# Side-chain substitutions in a minibinder against an Acidovorax DUF1311 protein

Target, a DUF1311 domain-containing protein from an unclassified Acidovorax (possibly a single domain): MSVVDSWRIWMAILLVLAGGGAVAATRCDKIERVDALNECLGDEFGMADKALNSAYAELRRKLTPERQEVLKKAETSWIALRDNDCDFEASAAAGGTAYQSLYLSCQIHTTKRRIRLLQDWRKRSL

Starting binder, 63 residues: MDEAEKTLEESIRKFKERAPKQMEAFAKNYGGDPNYPAEVAQQLRFYERQLEYYANRLKLFSQ

The two are predicted to dock like this:
């Protein structure tokens, strides 16, 4: 294996690890005690969930009843996907103290992306 | 109950199945740890908050 090929493999691995960060950057990132971190992340997800509900409600108000039902199905399907994906990511720490940190961080990150999508749909007059 | 509400109910059911498995695995790995009671309390708080989010969502979607 040439030195060039090893370096490219290493760079690809590093990019996947860095770019595969399902762990969202939050105000909780510098907390080192696990219990304090998990409490902070729980609060962050609570705020994200409230913001998600608000973004959903604002979009819903612009829709016909038929399209409201389409949105409702999309949202419940997305919630199921999010939480199954976040369980998968957190399962690397199953039975450990990091399980809920990974789960919550994944939920925060994916929920913030969903909020932006809902807000974009609202702005496009969908 | 419509299909979207059934999907949410299924998410609740799956989450309720995960919680005891995770708690059992944690007990096996950390049951002798001096901080175990505090960690169990923190995990129970996490599960309770998650179920509250689902319950609130179901209420929202039932409107």
């Amino acid at each position: 294996m040439s030195v060039v090929d090893s370096w490219r493999i290493w760079m690809a691995i590093l990019l996947v690890l860095a770019g595969g960060g399902a762990v969202a950057a939050t105000r909780c990132d510098k907390i080192e005690r696990v219990d304090a971190l998990n409490e902070c992340l729980g609060d962050e997800f609570g705020m994200a969930d409230k913001a998600l509900n608000s973004a959903y409600a604002e979009l819903r108000r612009k829709l016909t009843p038929e399209r409201q039902e389409v949105l409702k199905k999309a949202e419940t399907s997305w919630i199921a996907l999010r939480d199954n994906d976040c369980d998968f990511e957190a399962s690397a720490a199953a039975g450990g103290t990091a399980y809920q940190s990974l789960y919550l961080s994944c939920q925060i990150h994916t929920t913030k992306r969903r909020i932006r999508l809902l807000q974009d749909w609202r702005k496009r007059s969908l | 109950m419509d299909e979207a509400e059934k999907t949410l109910e299924e998410s609740i059911r799956k989450f309720k199945e995960r919680a005891p498995k995770q708690m059992e695995a944690f007990a096996k790995n950390y049951g002798g740890d001096p901080n175990y009671p505090a960690e169990v309390a923190q995990q129970l708080r996490f599960y309770e908050r998650q179920l509250e989010y689902y319950a609130n969502r179901l209420k929202l979607f039932s409107q």

The binder laid two helices across a largely helical site. Helix 1 ran from target Lys72 and Thr76, past Asp87, to the target's Gly95–Thr97 loop. Helix 2 passed the acidic target residues Glu39, Asp43 and Asp49 and ended beside target Tyr56.

All structures and outcomes here were computed, and none was tested experimentally. Each variant was made from and compared with the running best, initially the starting design. Substitutions always refer to binder residues.

## The face around target Thr76

Variant 1 combined Ala4→Leu and Phe26→Leu. Ala4 had rested against target Lys72, Lys73 and Thr76, and Phe26 against the target's Gly95–Thr97 loop. The prediction was a large reduction in binding. Leu4 lost target Lys73 and Leu26 only grazed the loop. A flat ring may cover this glycine-rich surface better than a branched chain, although neither substitution was tested alone.

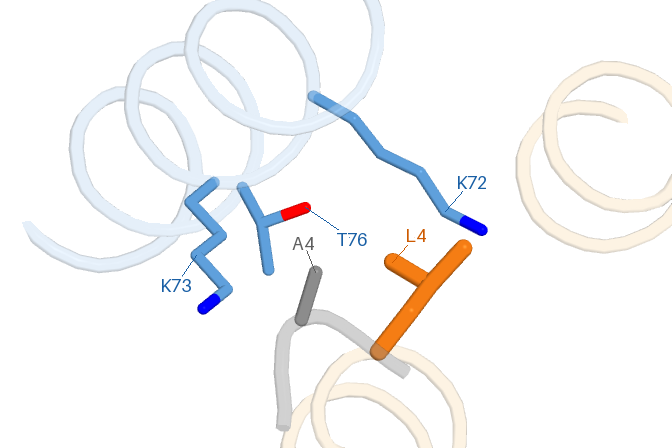
Ala4→Leu beside target Lys72, Lys73 and Thr76, with the old side chain gray, the new one orange and target residues blue. In every panel, a dashed line is a polar contact in that particular model; the text goes by what most predictions agree on, which may be fewer bonds.

Variant 2 carried Ala4→Thr, Gln43→Ser, Tyr53→Phe and Phe61→Tyr. Ala4 and Phe61 had both touched target Lys72 and Thr76, Gln43 had brushed target Gln100, and Tyr53 had hydrogen-bonded to the backbone of target Gly42. Were these adopted, the target would be expected to be held far more weakly. Ser43 gained a hydrogen bond to target Gln100, and positions 4 and 61 kept their contacts. Phe53, lacking a hydroxyl, lost the backbone bond, which may have contributed.

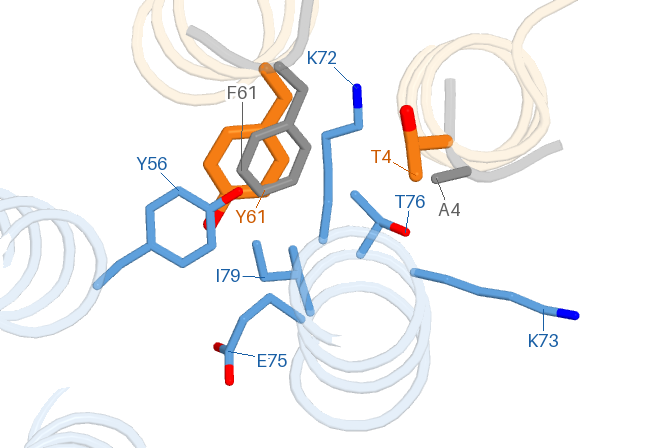
Phe61→Tyr and Ala4→Thr with target Tyr56, Lys72, Lys73 and Thr76.

Variant 3 paired Arg18→His with Arg57→Leu, replacing arginines that had formed salt bridges with target Asp87 and Asp49, respectively. In essence, the pair left predicted binding about as it was. Both bridges disappeared, while Leu57 stayed against target Ile79 and binder Leu8 and Phe61 gained packing. Either the bridges contributed little or the packing offset their loss.

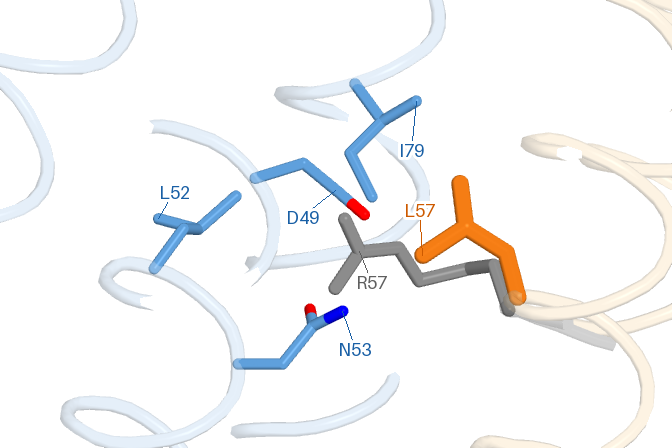
Arg57→Leu with target Asp49, Leu52, Asn53 and Ile79.

Variant 4 introduced Ser11→Tyr and Gln63→Lys, where the old residues had only skimmed target Ala80 and Arg60. Set against the running best, it was modelled as a much weaker binder. Tyr11 lay against target Ala80 and Asp83, and Lys63 made a backbone hydrogen bond with target Arg60. These added contacts did not explain the loss.

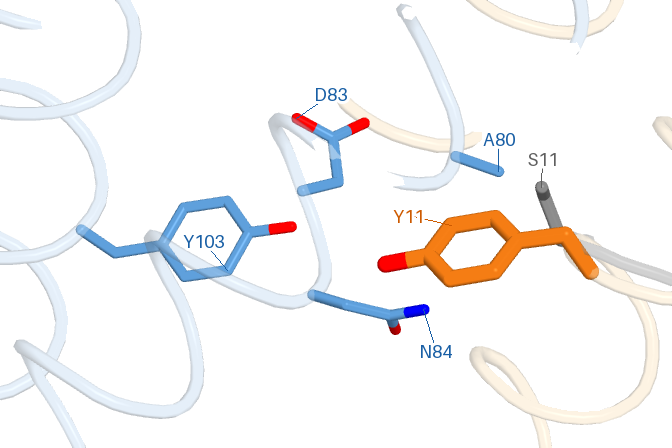
Ser11→Tyr with target Ala80, Asp83, Asn84 and Tyr103.

## The surfaces near target Glu39 and Tyr103

Variant 5 carried Ala4→Ile, Leu8→Phe, Arg49→Ile and Gln50→Phe. Ala4 had sat against target Thr76 and Leu8 near target Ile79. Arg49 had bridged to target Glu39 and Asp43, and Gln50 had hydrogen-bonded to target Gln107. With these applied, predicted binding was greatly reduced. The binder could not be placed reliably, so no new contacts could be read. Setting hydrophobic groups against polar partners was one possible cause.

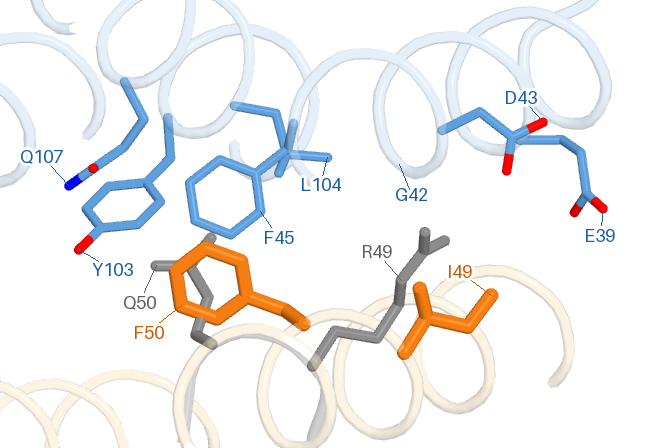
Gln50→Phe and Arg49→Ile with target Glu39, Asp43, Phe45 and Gln107.

Variant 6 combined Thr7→Asn, Phe26→Leu, Gln42→Lys and Phe46→Met. On the target, the old residues had respectively touched Thr76, the glycine-rich loop, Asn38, and the patch of Gln100, Tyr103 and Leu104. Taken together, the substitutions appeared in the model to disfavor binding strongly. No dependable arrangement of the complex emerged. Removing two aromatic rings may have cost packing, but the blame could not be apportioned.

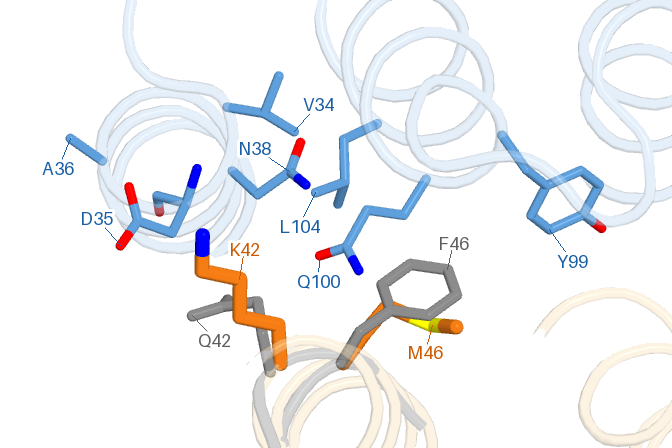
Phe46→Met and Gln42→Lys, laid onto the earlier design's pose, with target Asp35, Asn38, Gln100 and Leu104.

Variant 7 carried Glu3→Asp, Glu5→Phe, Ser11→Lys and Gln42→Arg. Glu3 and Ser11 had brushed target Lys73 and Ala80, Glu5 had paired with target Lys72, and Gln42 had touched target Asn38. The computed result was a sharp reduction in binding. Asp3 and Phe5 made no lasting contact, Lys11 hydrogen-bonded to target Asn84, and Arg42 shifted to target Asp35. The lost salt bridge was probably not the whole explanation, since variant 3 had also lacked it.

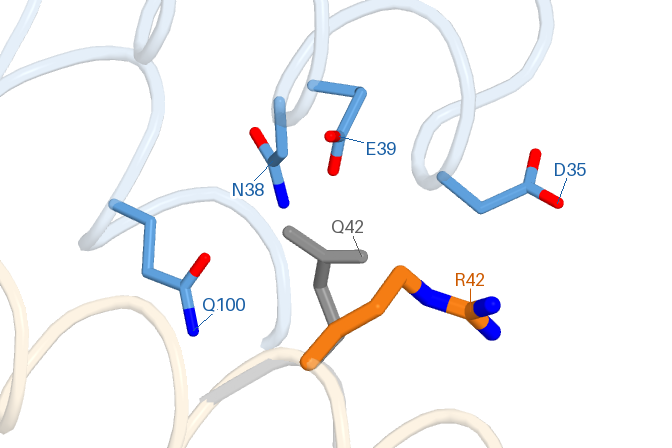
Gln42→Arg with target Asp35, Asn38, Glu39 and Gln100.

Variant 8 paired Arg18→Tyr with Phe46→Tyr. Arg18 had engaged target Asn84 and Asp87, and Phe46 target Gln100, Tyr103 and Leu104. If both were adopted, the model indicated, the target would be held much more weakly. Tyr18 found no stable partner and Tyr46 lost target Tyr103. Because variant 3 had tolerated losing Arg18, a poorly accommodated tyrosine at either position seemed likelier than the missing charge alone.

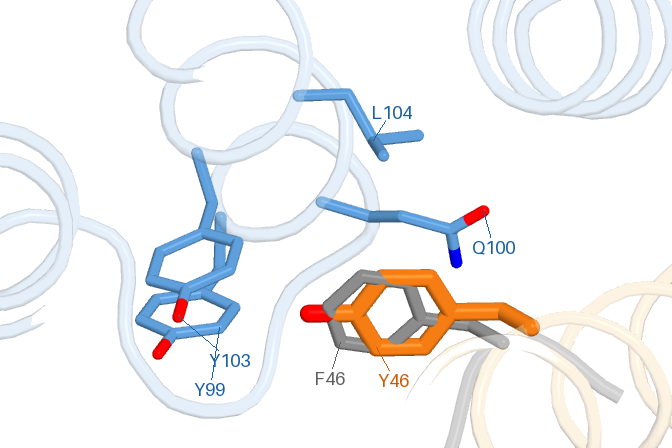
Phe46→Tyr with target Tyr99, Gln100, Tyr103 and Leu104.

## The two ends of binder helix 2

Variant 9 introduced Thr7→Ile and Phe61→Leu. Thr7 had touched target Thr76, and Phe61 had nestled among target Tyr56, Lys72, Glu75 and Thr76. The net effect was to leave predicted binding essentially unchanged. Ile7 kept its contact, while Leu61 retained only target Lys72 and Thr76. An aromatic ring at position 61 therefore seemed dispensable.

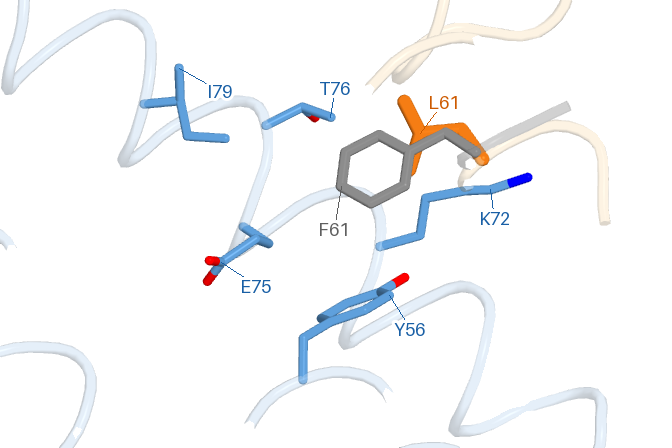
Phe61→Leu with target Tyr56, Lys72, Glu75 and Thr76.

Variant 10 combined Gln42→Ser and Leu60→Asp. Gln42 had leaned on target Asn38, and Leu60 had scarcely reached target Asn53. Compared with the running best, it was a roughly equivalent binder in the prediction. Ser42 hydrogen-bonded to target Gln100 and Asp60 remained peripheral, suggesting that one modest contact had replaced another.

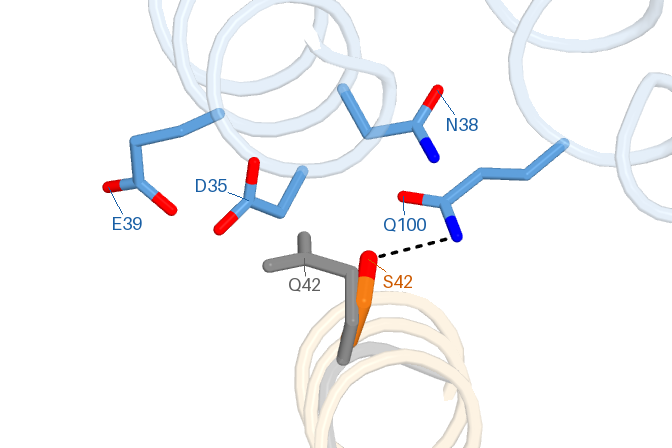
Gln42→Ser with target Asp35, Asn38, Glu39 and Gln100.

Variant 11 paired Tyr54→Arg with Phe61→Leu. Tyr54 had hydrogen-bonded to target Asp83, and Phe61 had occupied the patch around target Tyr56 and Lys72. With both applied, binding was expected to be reduced. Arg54 formed a salt bridge with target Asp83 and a hydrogen bond with target Tyr103. Since variant 9 had tolerated Leu61, suspicion fell on Arg54, whose new bonds may not have compensated for losing the rigid ring.

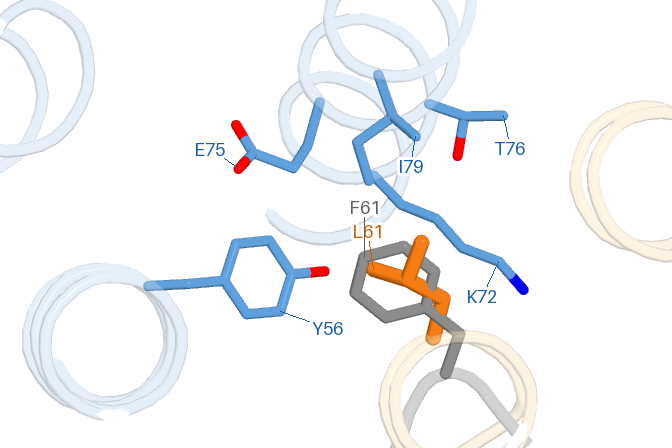
Phe61→Leu with target Tyr56, Lys72, Thr76 and Ile79.

## The target helices bearing Asp49 and Ser77

Variant 12 carried only Tyr53→Arg. The tyrosine had lain over target Phe45 and Gly46 and bonded to the backbone of target Gly42. Taken on its own, the substitution was predicted to favor binding, and this variant became the running best. Arg53 kept the backbone bond and packed against target Phe45 and Asp49. Its long, positively charged side chain plausibly suited this acidic surface, although no salt bridge was seen.

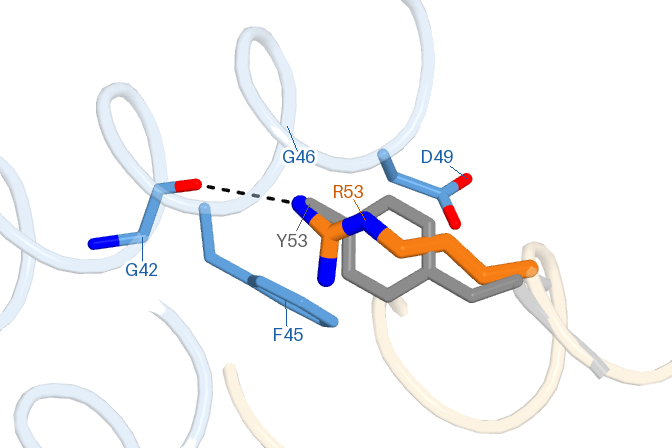
Tyr53→Arg with target Gly42, Phe45, Gly46 and Asp49.

Variant 13 added Arg49→Lys and Phe61→Ile. Arg49 had paired with target Glu39 and Asp43, and Phe61 had touched target Tyr56, Lys72, Glu75 and Thr76. The prediction was enhanced binding, and both substitutions were carried forward. Lys49 had no persistent contact in this model, Ile61 touched target Lys72 and Thr76, and binder Arg57 and Leu60 gained packing against target Leu52 and Tyr56. The helix may have settled more favorably, but the contacts offered no clear explanation.

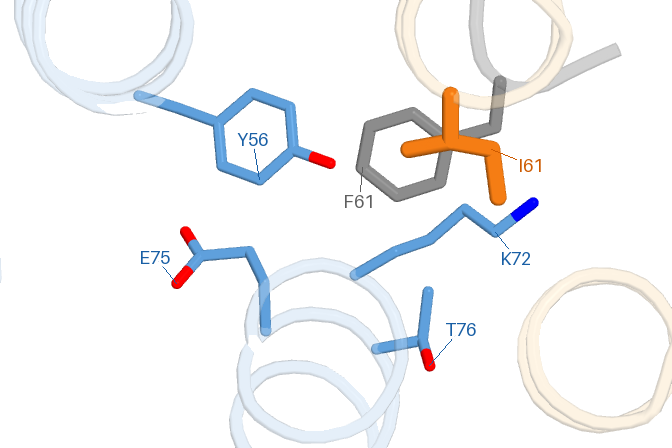
Phe61→Ile with target Tyr56, Lys72, Glu75 and Thr76.

Variant 14 combined Thr7→Gln, Gln43→Met, Phe46→Asn and Arg57→Thr. Thr7 had touched target Thr76, Gln43 had brushed target Gln100, Phe46 had covered the patch around target Tyr103, and Arg57 had bridged to target Asp49. With all four adopted, the target was predicted to be held more tightly, and this variant became the running best.

Gln7 hydrogen-bonded to target Thr76 and Ser77 and reached target Ala80. Asn46 bonded to target Gln100 and the backbone of target Asn38. Thr57 lost the salt bridge but kept a hydrogen bond to target Asn53, and Met43 stayed marginal. The two new amides, each able to donate and accept hydrogen bonds, may have outweighed the lost contacts, though no substitution was isolated.

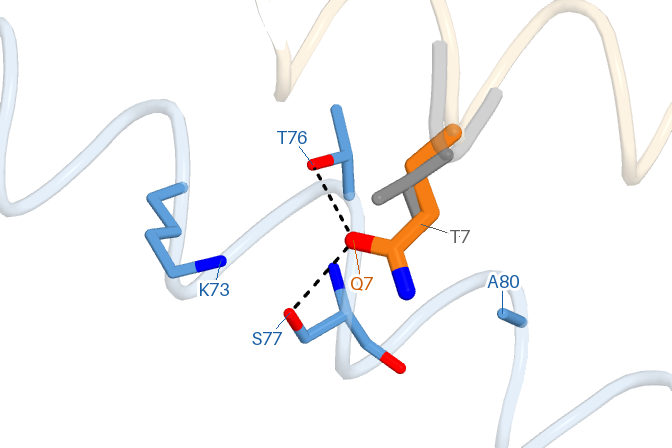
Thr7→Gln with target Lys73, Thr76, Ser77 and Ala80.

## From target Asp35 to Tyr56

Variant 15 carried only Gln42→Ser. In the running best, Gln42 had touched target Asp35, Asn38 and Glu39 and hydrogen-bonded to target Gln100. The substitution basically left computed binding as it was, and was not retained. Ser42 bonded to target Glu39 and the backbone of target Asp35, again suggesting that a small polar residue could serve here.

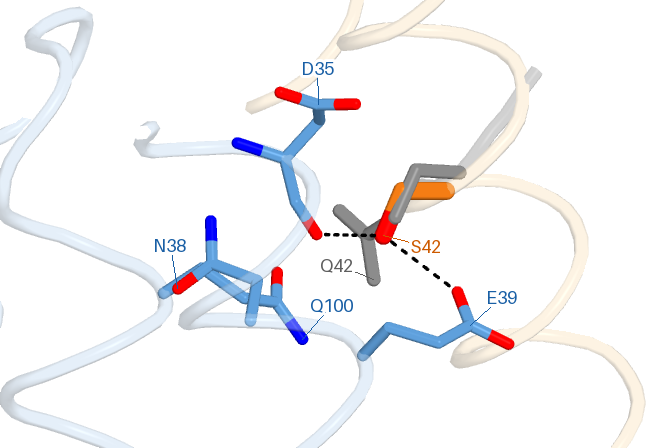
Gln42→Ser beside target Asp35, Asn38, Glu39 and Gln100.

Variant 16 carried Leu8→Phe, Tyr30→Val, Ala38→Met and Ile61→Val. Leu8 had touched target Ile79, Tyr30 target Gly96 and Thr97, and Ile61 target Tyr56 and Lys72, while Ala38 had grazed target Asp35. Against the running best, it was a far weaker binder in the model. Phe8, Met38 and Val61 all made contact, but Val30 hardly reached the loop, and binder Gln7 lost hydrogen bonds to target Thr76 and the Ser77 backbone. Either disruption could have contributed.

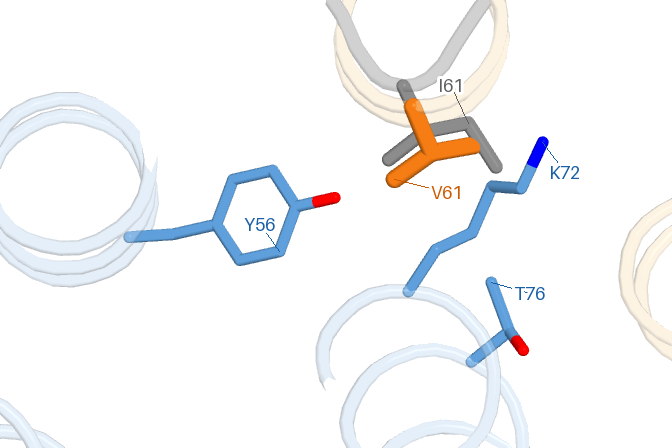
Ile61→Val with target Tyr56, Lys72 and Thr76.

Variant 17 paired Glu39→Arg with Met43→Ile. Binder Glu39 had lain against target Val34 and the like-charged Asp35, and Met43 had skimmed target Gln100. With these applied, modelled binding was reduced. Arg39 only brushed target Asp35 and Thr97, and Ile43 remained marginal. The charge reversal produced no salt bridge and may have sacrificed useful packing.

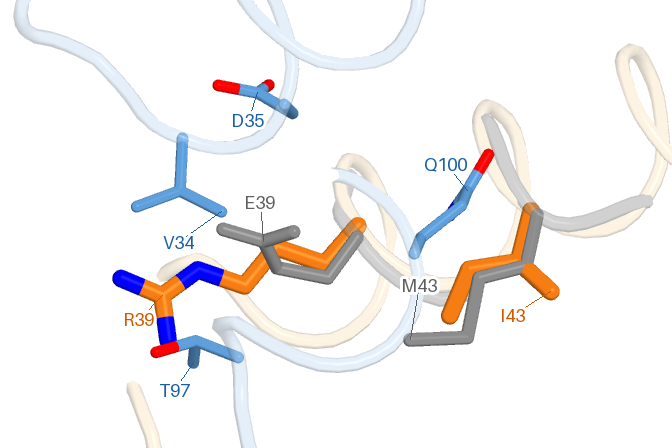
Glu39→Arg and Met43→Ile with target Val34, Asp35, Thr97 and Gln100.

Variant 18 combined Arg53→Phe and Leu60→Asp. Arg53 had stretched over target Phe45, Gly46 and Asp49, and Leu60 had rested on target Asn53 and Tyr56. Taken together, the two appeared in the prediction to disfavor binding. Phe53 kept the same neighbors without the positive charge, and Asp60 hydrogen-bonded to target Asn53 but lost target Tyr56. Both may have mattered, since Asp60 had been tolerated earlier when position 60 made little contact.

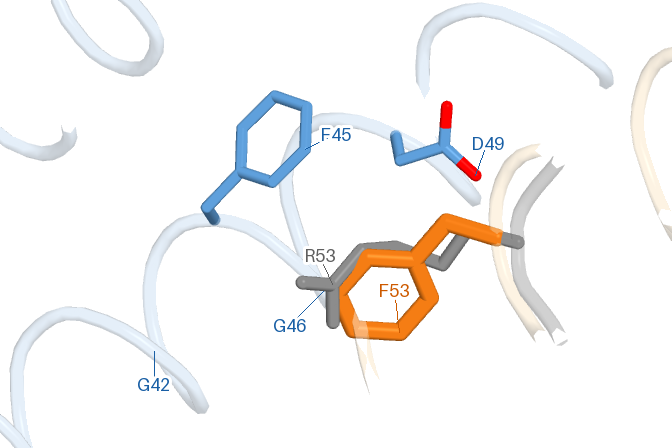
Arg53→Phe with target Gly42, Phe45, Gly46 and Asp49.

## The whole interface

The best design overall was variant 14: MDEAEKQLEESIRKFKERAPKQMEAFAKNYGGDPNYPAEVAQMLRNYEKQLERYANTLKLISQ

It carried Thr7→Gln, Gln43→Met, Phe46→Asn, Arg49→Lys, Tyr53→Arg, Arg57→Thr and Phe61→Ile, and was predicted to bind far better than the starting design. Its interface was modelled with confidence, and in it binder Lys49 did form salt bridges with target Glu39 and Asp43.

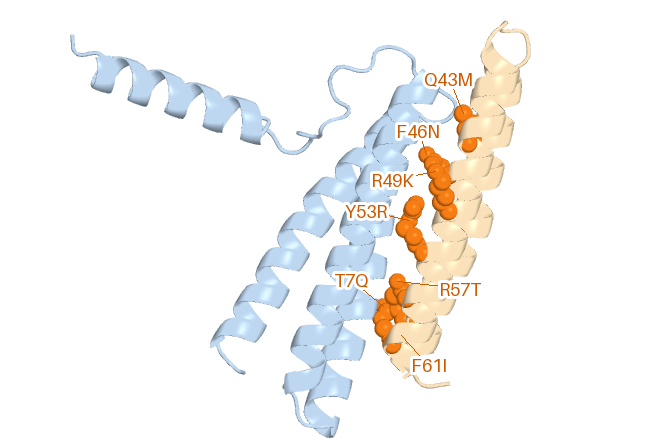
The final complex, with the target pale blue, the binder pale orange and side chains that differ from the start as orange spheres.

Along binder helix 2, the predictions favored basic residues facing the target's acidic stretch: Arg45, Lys49 and especially Arg53, the only gain traced to a single substitution. They also favored, within combinations, neutral hydrogen-bonding side chains at binder positions 7, 46 and 57, and aliphatic packing by Leu60 and Ile61 near target Tyr56. Binder position 42 accepted either glutamine or serine.

More tentatively, because the evidence came from grouped substitutions, the predictions favored keeping binder Phe26 and Tyr30 over the glycine-rich loop, Tyr54 opposite target Asp83, and small residues at positions 4 and 11. They argued against phenylalanine at binder positions 8 and 53, and against positive charge at positions 39 and 42 despite the acidic surroundings. An added contact or salt bridge was not, by itself, a reliable sign of better predicted binding.